Engineer: What surface of the target does the binder cover?

Analyst: It covers several strands, a neighbouring helix and a loop on a heavy metal-binding domain-containing protein from Pseudomonadota. All structures and binding outcomes here are computed, and none is measured.

Engineer: The binder is an antibody Fv, numbered sequentially along each chain.

The target is: MNIITADTLPNNMRIKEIHGIIETTYPIEISKKGFIRGLVERNKNEHQEAYDNFVNSAKELGNGNTIYGVKISTAIGSFSNGTYLYITYYGTIATTEIIE

The starting antibody, our initial working design, is: VH: EVQLLESGGGLVQPGGSLRLSCAASGFTFSNHAMNWVRQAPGKGLEWVSSINSIGSSTYYADSVKGRFTISRDNSKNTLYLQMNSLRAEDTAVYYCAGIVFEEPGWVWGQGTTVTVSS VL: DIQMTQSPSSLSASVGDRVTITCRSSQRIYKQLNWYQQKPGKAPKLLIFVAKSLQSGVPSRFRGSGSETDFTLTISGLQPEDSATYYCQQAYYILLTFGGGTKVEIK

This is the structural model for those sequences.
């Protein structure tokens, strides 16, 4: 799976088919109480988990080999039982090929 | 006061069509992906379809692909499910549901009943 | 395709008992598993969000645990109002799936 943040492809690649936008939102509990514990937990690659969720969801769909124009958005939910970070990834899923 | 209110269920013959609606209120609808989940009588929960926040990507369970179409109108805060070529096994209570940032976890509507019978 | 295997399919227990329901995913889902309670004729009610986080208004006798592939819902001190069907749901992959459900009955 090729993952590209740029809005355009390298010159040696072209789009065979665009399959649409893929979007995933990954909730992370960042603290319930004791903000020190929350800081320790945020060092456990939670951002990598959100990224992997995005890539694995694209693989689950099985209709493309590339995601390009990747963007990230975040939102905070503060509730009586804890604070959550919502990480949203989105990009264009496509089938691309190398041009010779 | 996050609310999801389904409507449009009813009795329909096999091969027929129905359109379900889900009216959303109490949150910014356009920020959230939405889902349809169904439950046949006496059975468990089955995911049916999902749509992303802006309506540009849709996903379907294999059991409904090609027959059902999920859509949304963010200007009306409404989610839709167009159900075509209905079969007896589509008989279920249909719920709209999803994560909203205004409440922890998932929010569910009360459901609307679809009965497919001769 | 993610399979969610929930067990047992049913159980019968007395008020005050500790009951345990398990849910296993066929692939790694980290902590992205939710637990629901459903009473007859009602919509599912979220109990536990992201494996362990208790939803607001849910009694503390409910506890979620686990991560990766193996998850547990525990009810410590079962009450009559806990008679319901319980479902797990993975929310890691875009194509969502539910466990088969566990019917909890009071003796």
């Amino acid at each position: 799976m090729n993952i590209i943040t740029a809005d355009t492809l390298p010159n040696n690649m072209r789009i065979k088919e665009i399959h649409g936008i893929i979007e995933t939102t990954y909730p992370i509990e960042i603290s319930k109480k004791g903000f020190i514990r929350g800081l320790v937990e945020r060092n456990k690659n939670e951002h990598q988990e959100a990224y992997d969720n995005f890539v694995n969801s694209a693989k689950e769909l099985g209709n493309g080999n590339t995601i390009y124009g990747v963007k990230i958005s975040t939102a905070i939910g503060s509730f009586s039982n804890g604070t959550y970070l919502y990480i949203t990834y989105y990009g264009t899923i496509a089938t691309t090929e190398i041009i010779e | 006061e996050v609310q999801l209110l389904e409507s449009g269920g009813g009795l329909v013959q096999p091969g027929g069509s129905l359109r379900l609606s889900c009216a959303a209120s109490g949150f910014t609808f356009s920020n959230h992906a939405m889902n349809w989940v169904r439950q046949a009588p006496g059975k468990g929960l089955e995911w049916v379809s999902s749509i992303n926040s802006i309506g540009s990507s849709t996903y379907y369970a294999d059991s409904v692909k090609g027959r059902f179409t999920i859509s949304r109108d963010n200007s009306k805060n409404t989610l839709y499910l167009q159900m075509n070529s209905l079969r007896a096994e589509d008989t279920a209570v249909y719920y709209c549901a999803g994560i909203v940032f205004e409440e922890p976890g998932w929010v569910w509507g009360q459901g609307t009943t679809v009965t497919v019978s001769s | 395709d993610i399979q969610m295997t929930q067990s047992p399919s049913s159980l019968s227990a007395s008020v005050g008992d500790r009951v345990t329901i398990t849910c296993r995913s066929s692939q790694r889902i980290y902590k992205q598993l939710n637990w629901y309670q459903q009473k007859p004729g009602k919509a599912p009610k979220l109990l536990i969000f992201v494996a362990k986080s208790l939803q607001s208004g849910v009694p503390s006798r409910f506890r979620g645990s686990g991560s990766e592939t193996d998850f547990t819902l525990t009810i410590s001190g079962l009450q009559p109002e806990d008679s319901a069907t319980y479902y797990c749901q993975q929310a890691y992959y875009i194509l969502l799936t539910f466990g088969g459900g566990t019917k909890v009955e009071i003796k």

Light-chain Ser53 hydrogen-bonds to target Glu29 and Tyr84. Is binding gained or reduced with Ser53→Asn?

Analyst: Reduced, in the prediction, so serine stays. No reliable pose emerges, but the longer amide may fit poorly where a small hydroxyl reaches both partners.

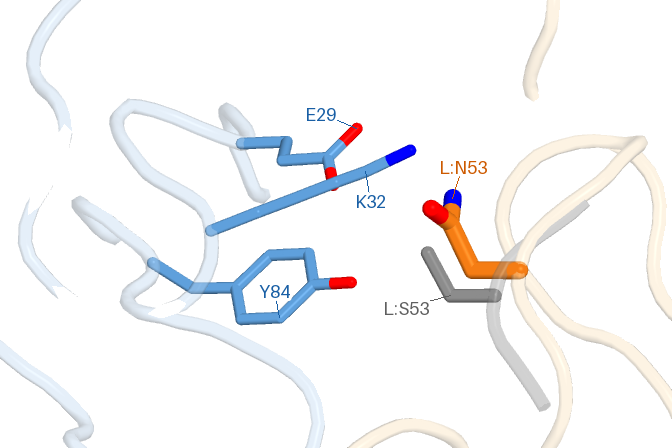
Light-chain Ser53→Asn, with the old side chain gray, the new one orange, and target Glu29, Lys32 and Tyr84 blue. Throughout, dashed lines are the polar contacts of just the one model drawn; the discussion ignores those that don't recur across predictions.

Engineer: Heavy-chain Phe101 rests against target Ala75 and Tyr86. Light-chain Tyr92 touches target Tyr26 and hydrogen-bonds to target Asn53 and Asn56. What does heavy-chain Phe101→Trp + light-chain Tyr92→Trp do to the interaction?

Analyst: It is predicted to loosen it, and both are dropped. The mutant's placement is uncertain. Larger rings may crowd the interface, though neither mutation can be blamed alone.

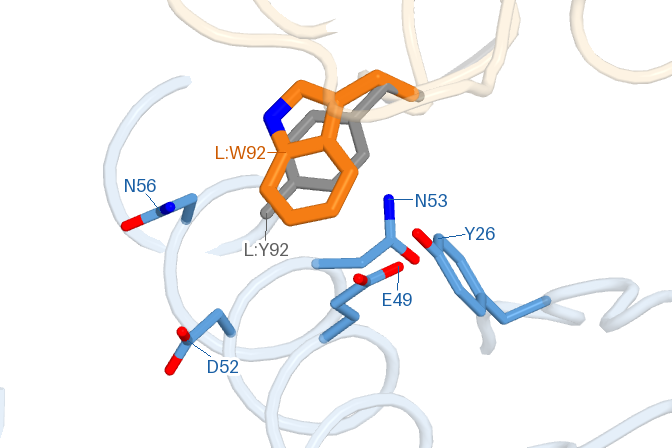
Light-chain Tyr92→Trp near target Tyr26, Asn53 and Asn56.

Engineer: Light-chain Phe49, in the framework, lies against target Pro27 and Tyr84. How is binding affected by Phe49→Asp?

Analyst: Very negatively, by prediction, so phenylalanine stays. There is no dependable pose, but aspartate probably removes ring packing and puts a charge against a largely nonpolar patch.

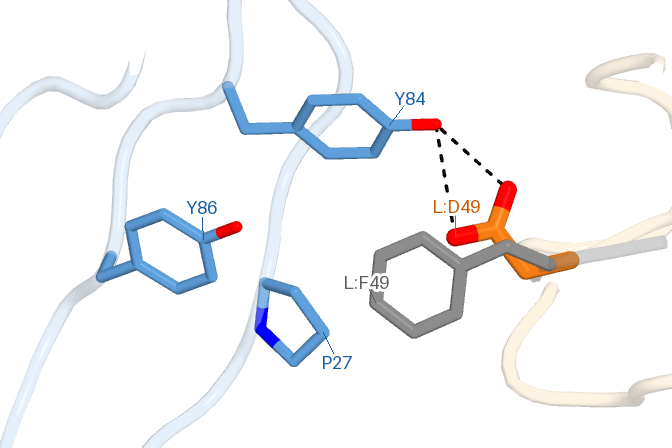
Light-chain Phe49→Asp beside target Pro27, Tyr84 and Tyr86.

Engineer: Heavy-chain Ser57 hydrogen-bonds to the backbone of target Ile21. With Ser57→Tyr, would binding get stronger?

Analyst: No, predicted binding stays about the same, and serine remains. Tyrosine contacts target His19, Gly20, Leu61 and Ile93 and hydrogen-bonds to target Asn63, while heavy-chain Asn52 takes over the backbone bond. The added contacts bring no evident benefit.

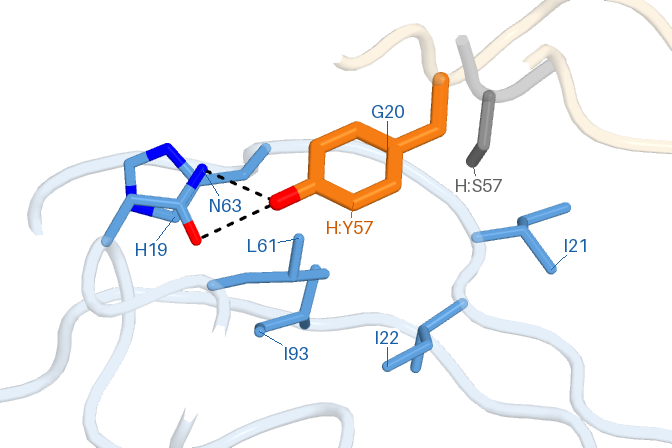
Heavy-chain Ser57→Tyr among target His19, Ile21, Leu61 and Asn63.

Engineer: Light-chain Tyr93 leans on target Asn56 and Glu60. True or false: Tyr93→Val would favor binding.

Analyst: False; computed binding is about level, so tyrosine stays. Valine touches the same residues plus target Ser57, although light-chain Ile94 and Leu95 lose their backbone bonds to target Glu60. The ring seems dispensable.

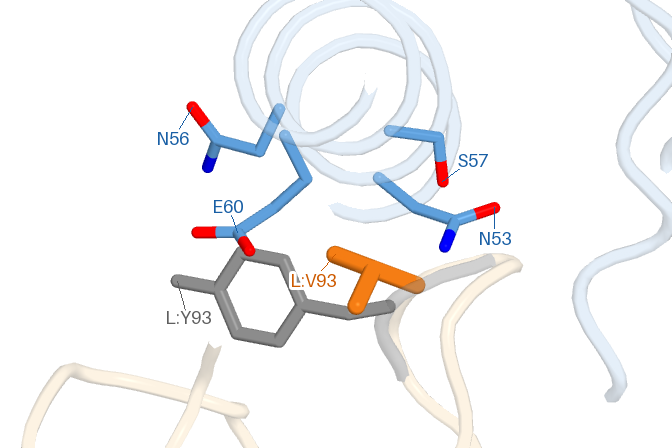
Light-chain Tyr93→Val by target Asn56, Ser57 and Glu60.

Engineer: Light-chain Leu54 makes a backbone hydrogen bond to target Asn81. Is binding gained or reduced with Leu54→Ala?

Analyst: Neither; it is predicted to be essentially unchanged, and leucine stays. Alanine keeps the bond, which needs no particular side chain.

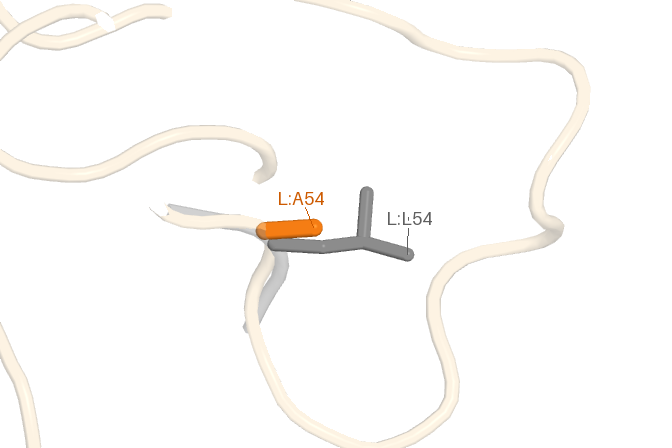
Light-chain Leu54→Ala, with no target residue close enough to draw.

Engineer: Back at light-chain Tyr93, against target Asn56 and Glu60, what does Tyr93→Phe do to the interaction?

Analyst: Nothing notable; the modelled interaction holds, and the working design is unchanged. Phenylalanine keeps both contacts, suggesting that the hydroxyl adds little.

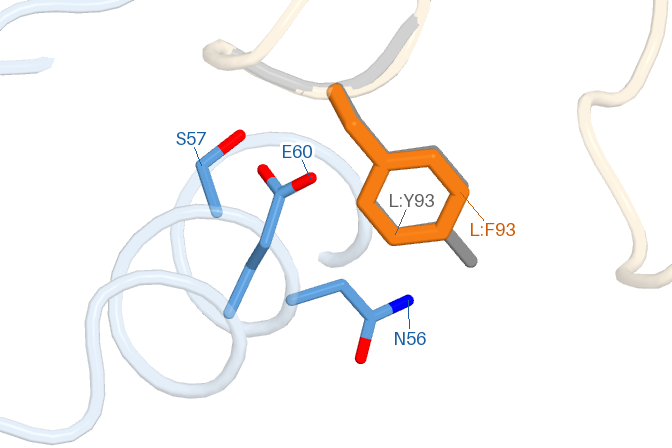
Light-chain Tyr93→Phe beside target Asn56, Ser57 and Glu60.

Engineer: Light-chain Lys31 has no consistent target contact. Light-chain Ile94 touches target Ser57 and Leu61, and its backbone bonds to target Ser57 and Glu60. How is binding affected by Lys31→Asn + Ile94→Leu?

Analyst: Positively, in the prediction, and both enter the working design. The asparagine only grazes target Tyr26 and Glu49. The leucine settles against target Ile22, Thr24 and Ser57 and keeps the bond to target Glu60, while light-chain Leu95 loses contact with target Leu61. Branching farther from the backbone may let leucine bridge strand and helix, but the two mutations' contributions are not separated.

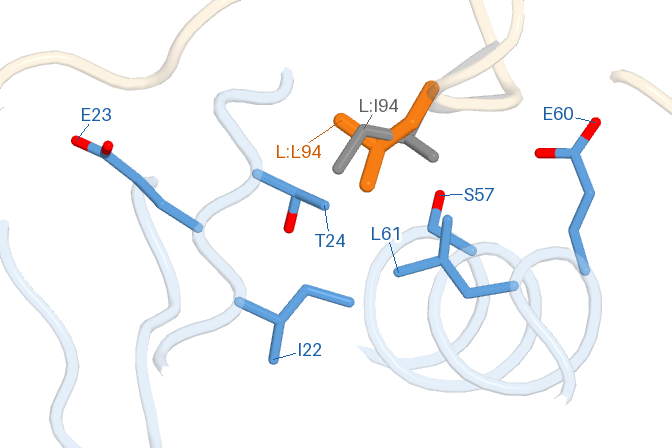
Light-chain Ile94→Leu among target Ile22, Thr24, Ser57 and Leu61.

Engineer: Heavy-chain Ile99, in CDR-H3, contacts target Tyr86. If the binder carried Ile99→Met, would binding get stronger?

Analyst: Yes, it is predicted to strengthen, and methionine joins the working design. It keeps target Tyr86 and also reaches target Thr25 and Pro27, probably because a longer, flexible side chain can lie across the strands.

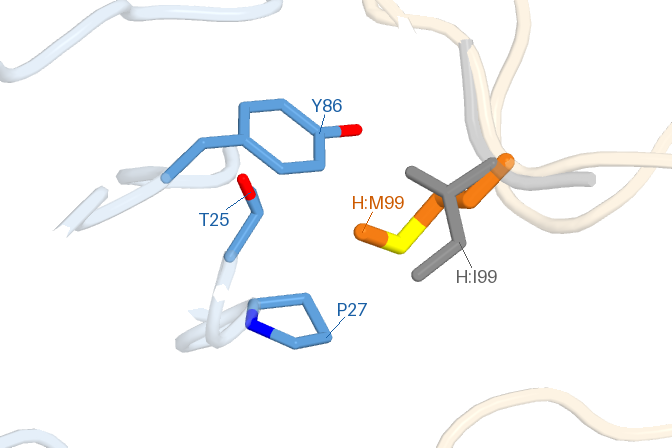
Heavy-chain Ile99→Met with target Thr25, Pro27 and Tyr86.

Engineer: Heavy-chain Glu102 brushes target Phe79. Light-chain Tyr30 lies against target Glu49 and hydrogen-bonds to target Asp52. True or false: heavy-chain Glu102→Lys + light-chain Tyr30→Glu would favor binding.

Analyst: False; the pair is expected to disfavor it strongly, and neither is kept. No trustworthy pose results. Repulsion between the new glutamate and the target's two acids is plausible, though the lysine may contribute.

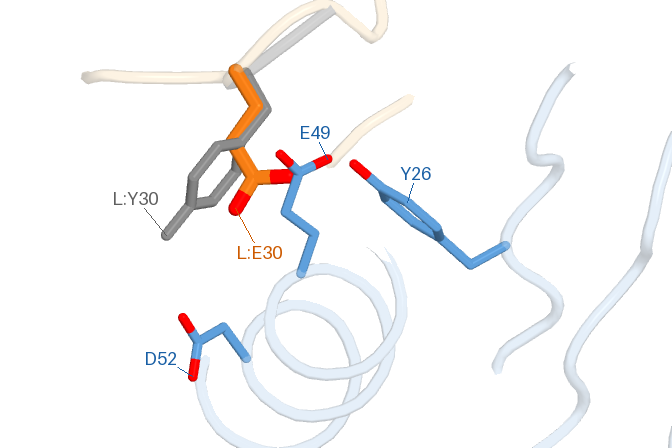
Light-chain Tyr30→Glu, overlaid on the earlier design's pose, near target Tyr26, Glu49 and Asp52.

Engineer: Heavy-chain Ser57 bonds to target Ile21, and light-chain Leu94 sits against target Ile22, Thr24 and Ser57. Is binding gained or reduced with heavy-chain Ser57→Tyr + light-chain Leu94→Val?

Analyst: Greatly reduced, by prediction, so both are discarded. Tyrosine makes much the same contacts as before. Valine touches target Ser57 and Leu61 but loses target Ile22, Thr24 and the Glu60 bond. Suspicion falls on the shorter valine, since tyrosine alone is neutral, albeit in an earlier design.

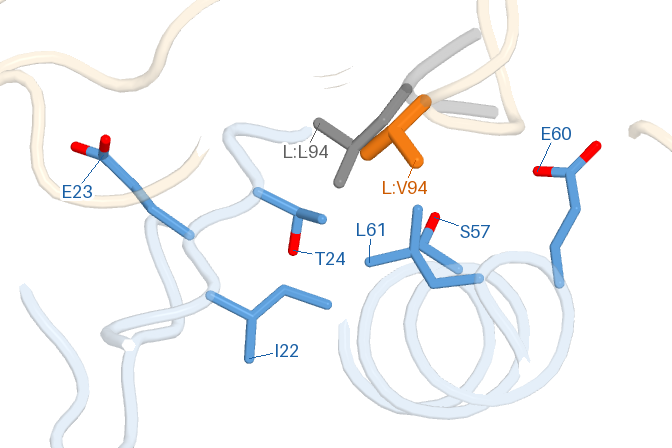
Light-chain Leu94→Val near target Ile22, Thr24, Ser57 and Leu61.

Engineer: From the same contacts with target Ile22, Thr24 and Ser57, what does light-chain Leu94→Met alone do to the interaction?

Analyst: It loosens the modelled interaction, so leucine stays. Methionine keeps target Ile22 and Ser57, even adding a backbone bond to the latter, but misses target Thr24. Leucine's forked tip probably fills this space better.

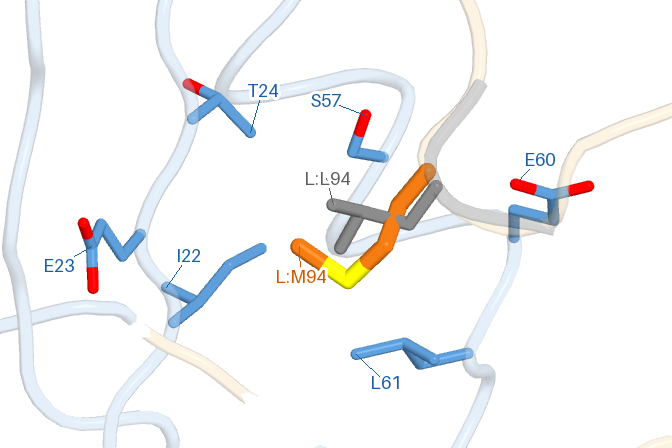
Light-chain Leu94→Met by target Ile22, Thr24 and Ser57.

Engineer: Heavy-chain Glu103 skims target Phe79 and Tyr86. How is binding affected by Glu103→Ile?

Analyst: Hardly at all, as computed, and glutamate remains. Isoleucine is just as peripheral, which may explain why losing the charge matters little, though heavy-chain Pro104 gains contact with target Tyr84.

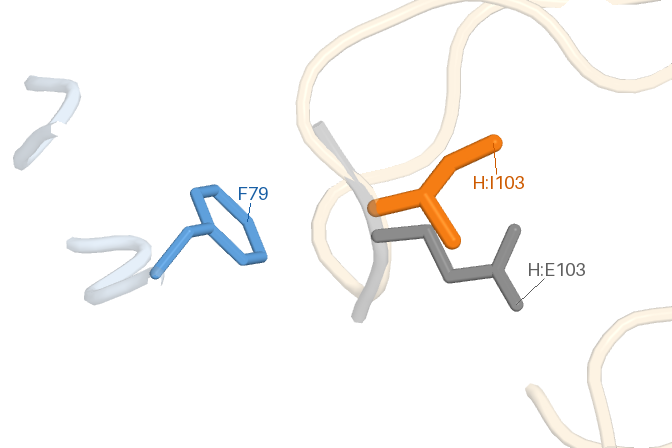
Heavy-chain Glu103→Ile near target Phe79.

Engineer: Light-chain Leu54 still bonds through its backbone to target Asn81. With Leu54→His, would binding get stronger?

Analyst: No, it is expected to stay about the same, so leucine is retained. The bond persists, as with alanine, again suggesting that the backbone does the work.

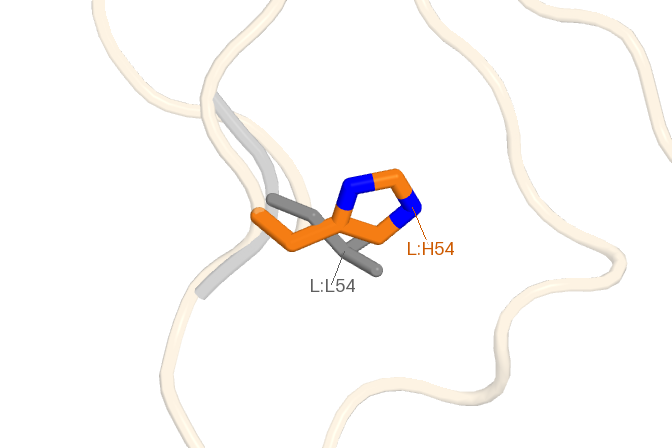
Light-chain Leu54→His, with no target residue within drawing range.

Engineer: Heavy-chain Glu102 lightly touches target Phe79, while light-chain Leu94 meets target Ile22, Thr24 and Ser57. True or false: Glu102→Asp + Leu94→Phe would favor binding.

Analyst: False; predicted binding falls sharply, and neither is adopted. Aspartate keeps the faint contact, while phenylalanine only grazes target Glu23, Thr24 and Ser57. Heavy-chain Asn52, Met99 and Phe101 lose their packing against target Glu23, Tyr86 and Ala75, respectively. The ring may be too bulky and shift the antibody, though its effect is not isolated.

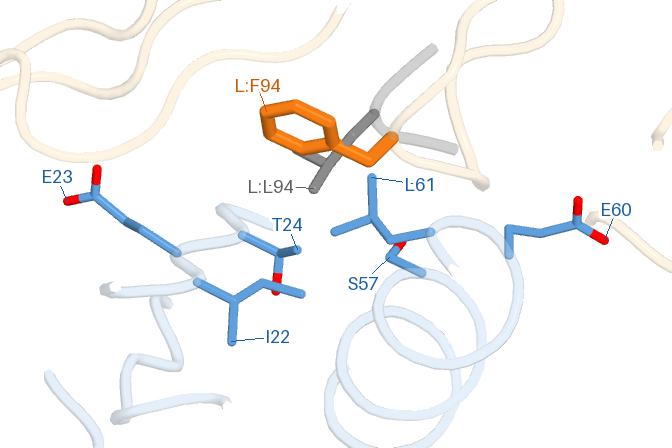
Light-chain Leu94→Phe beside target Glu23, Thr24 and Ser57.

Engineer: Heavy-chain Met99 spans target Thr25, Pro27 and Tyr86. Is binding gained or reduced with Met99→Tyr?

Analyst: Much reduced, in the prediction, so methionine stays. Tyrosine touches and hydrogen-bonds to target Tyr86 but gives up the other two. Despite some new contacts elsewhere, heavy-chain Asn52 and Ser53 lose contacts with target Glu23, and heavy-chain Phe101 leaves target Ala75. A rigid ring probably disturbs how the heavy chain sits.

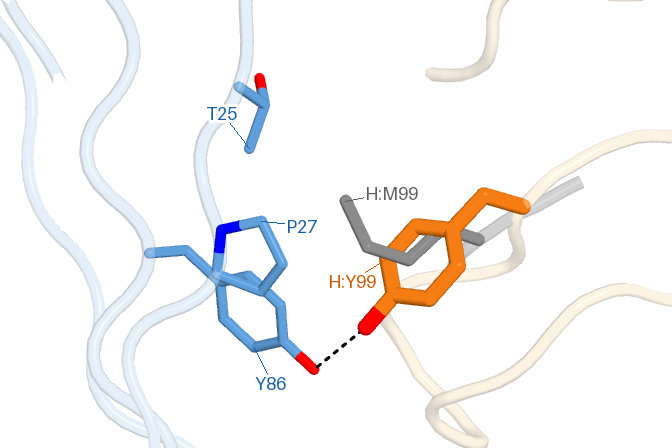
Heavy-chain Met99→Tyr with target Thr25, Pro27 and Tyr86.

Engineer: Which design comes out best overall?

Analyst: The one carrying light-chain Lys31→Asn + light-chain Ile94→Leu + heavy-chain Ile99→Met. Its predicted binding is far better than the starting antibody's, with moderate confidence in the modelled interface.

Its sequence is: VH: EVQLLESGGGLVQPGGSLRLSCAASGFTFSNHAMNWVRQAPGKGLEWVSSINSIGSSTYYADSVKGRFTISRDNSKNTLYLQMNSLRAEDTAVYYCAGMVFEEPGWVWGQGTTVTVSS VL: DIQMTQSPSSLSASVGDRVTITCRSSQRIYNQLNWYQQKPGKAPKLLIFVAKSLQSGVPSRFRGSGSETDFTLTISGLQPEDSATYYCQQAYYLLLTFGGGTKVEIK

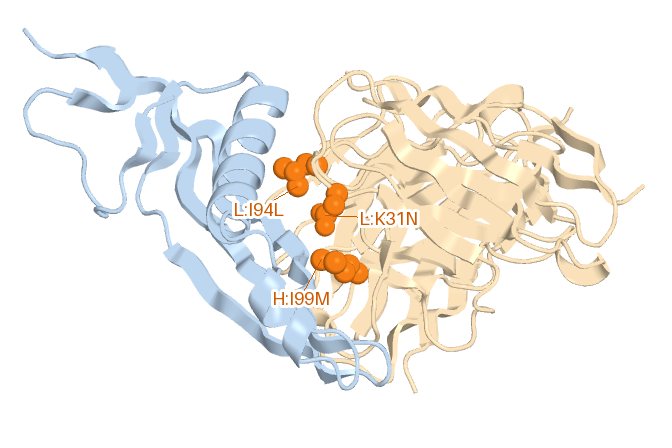
The final complex, with the target pale blue, the binder pale orange and the changed side chains as orange spheres.

Engineer: What does this target want from a binder?

Analyst: The predictions favor nonpolar side chains of well-matched shape: leucine at light-chain 94, between target Ile22, Thr24 and Ser57, and methionine at heavy-chain 99, across target Thr25, Pro27 and Tyr86. They also favor keeping the ring of light-chain Phe49 and the small hydroxyl of light-chain Ser53. Light-chain Tyr30 and Tyr92 and heavy-chain Phe101 look worth preserving, though that evidence comes from paired mutations. Light-chain 54 and 93 and heavy-chain 57 and 103 tolerate their single mutations without predicted gain.

The predictions argue against aspartate at light-chain 49, tyrosine at heavy-chain 99 and methionine at light-chain 94. Less directly, they discourage valine or phenylalanine at light-chain 94, enlarging both heavy-chain Phe101 and light-chain Tyr92 to tryptophan, and placing an acid opposite target Glu49 and Asp52.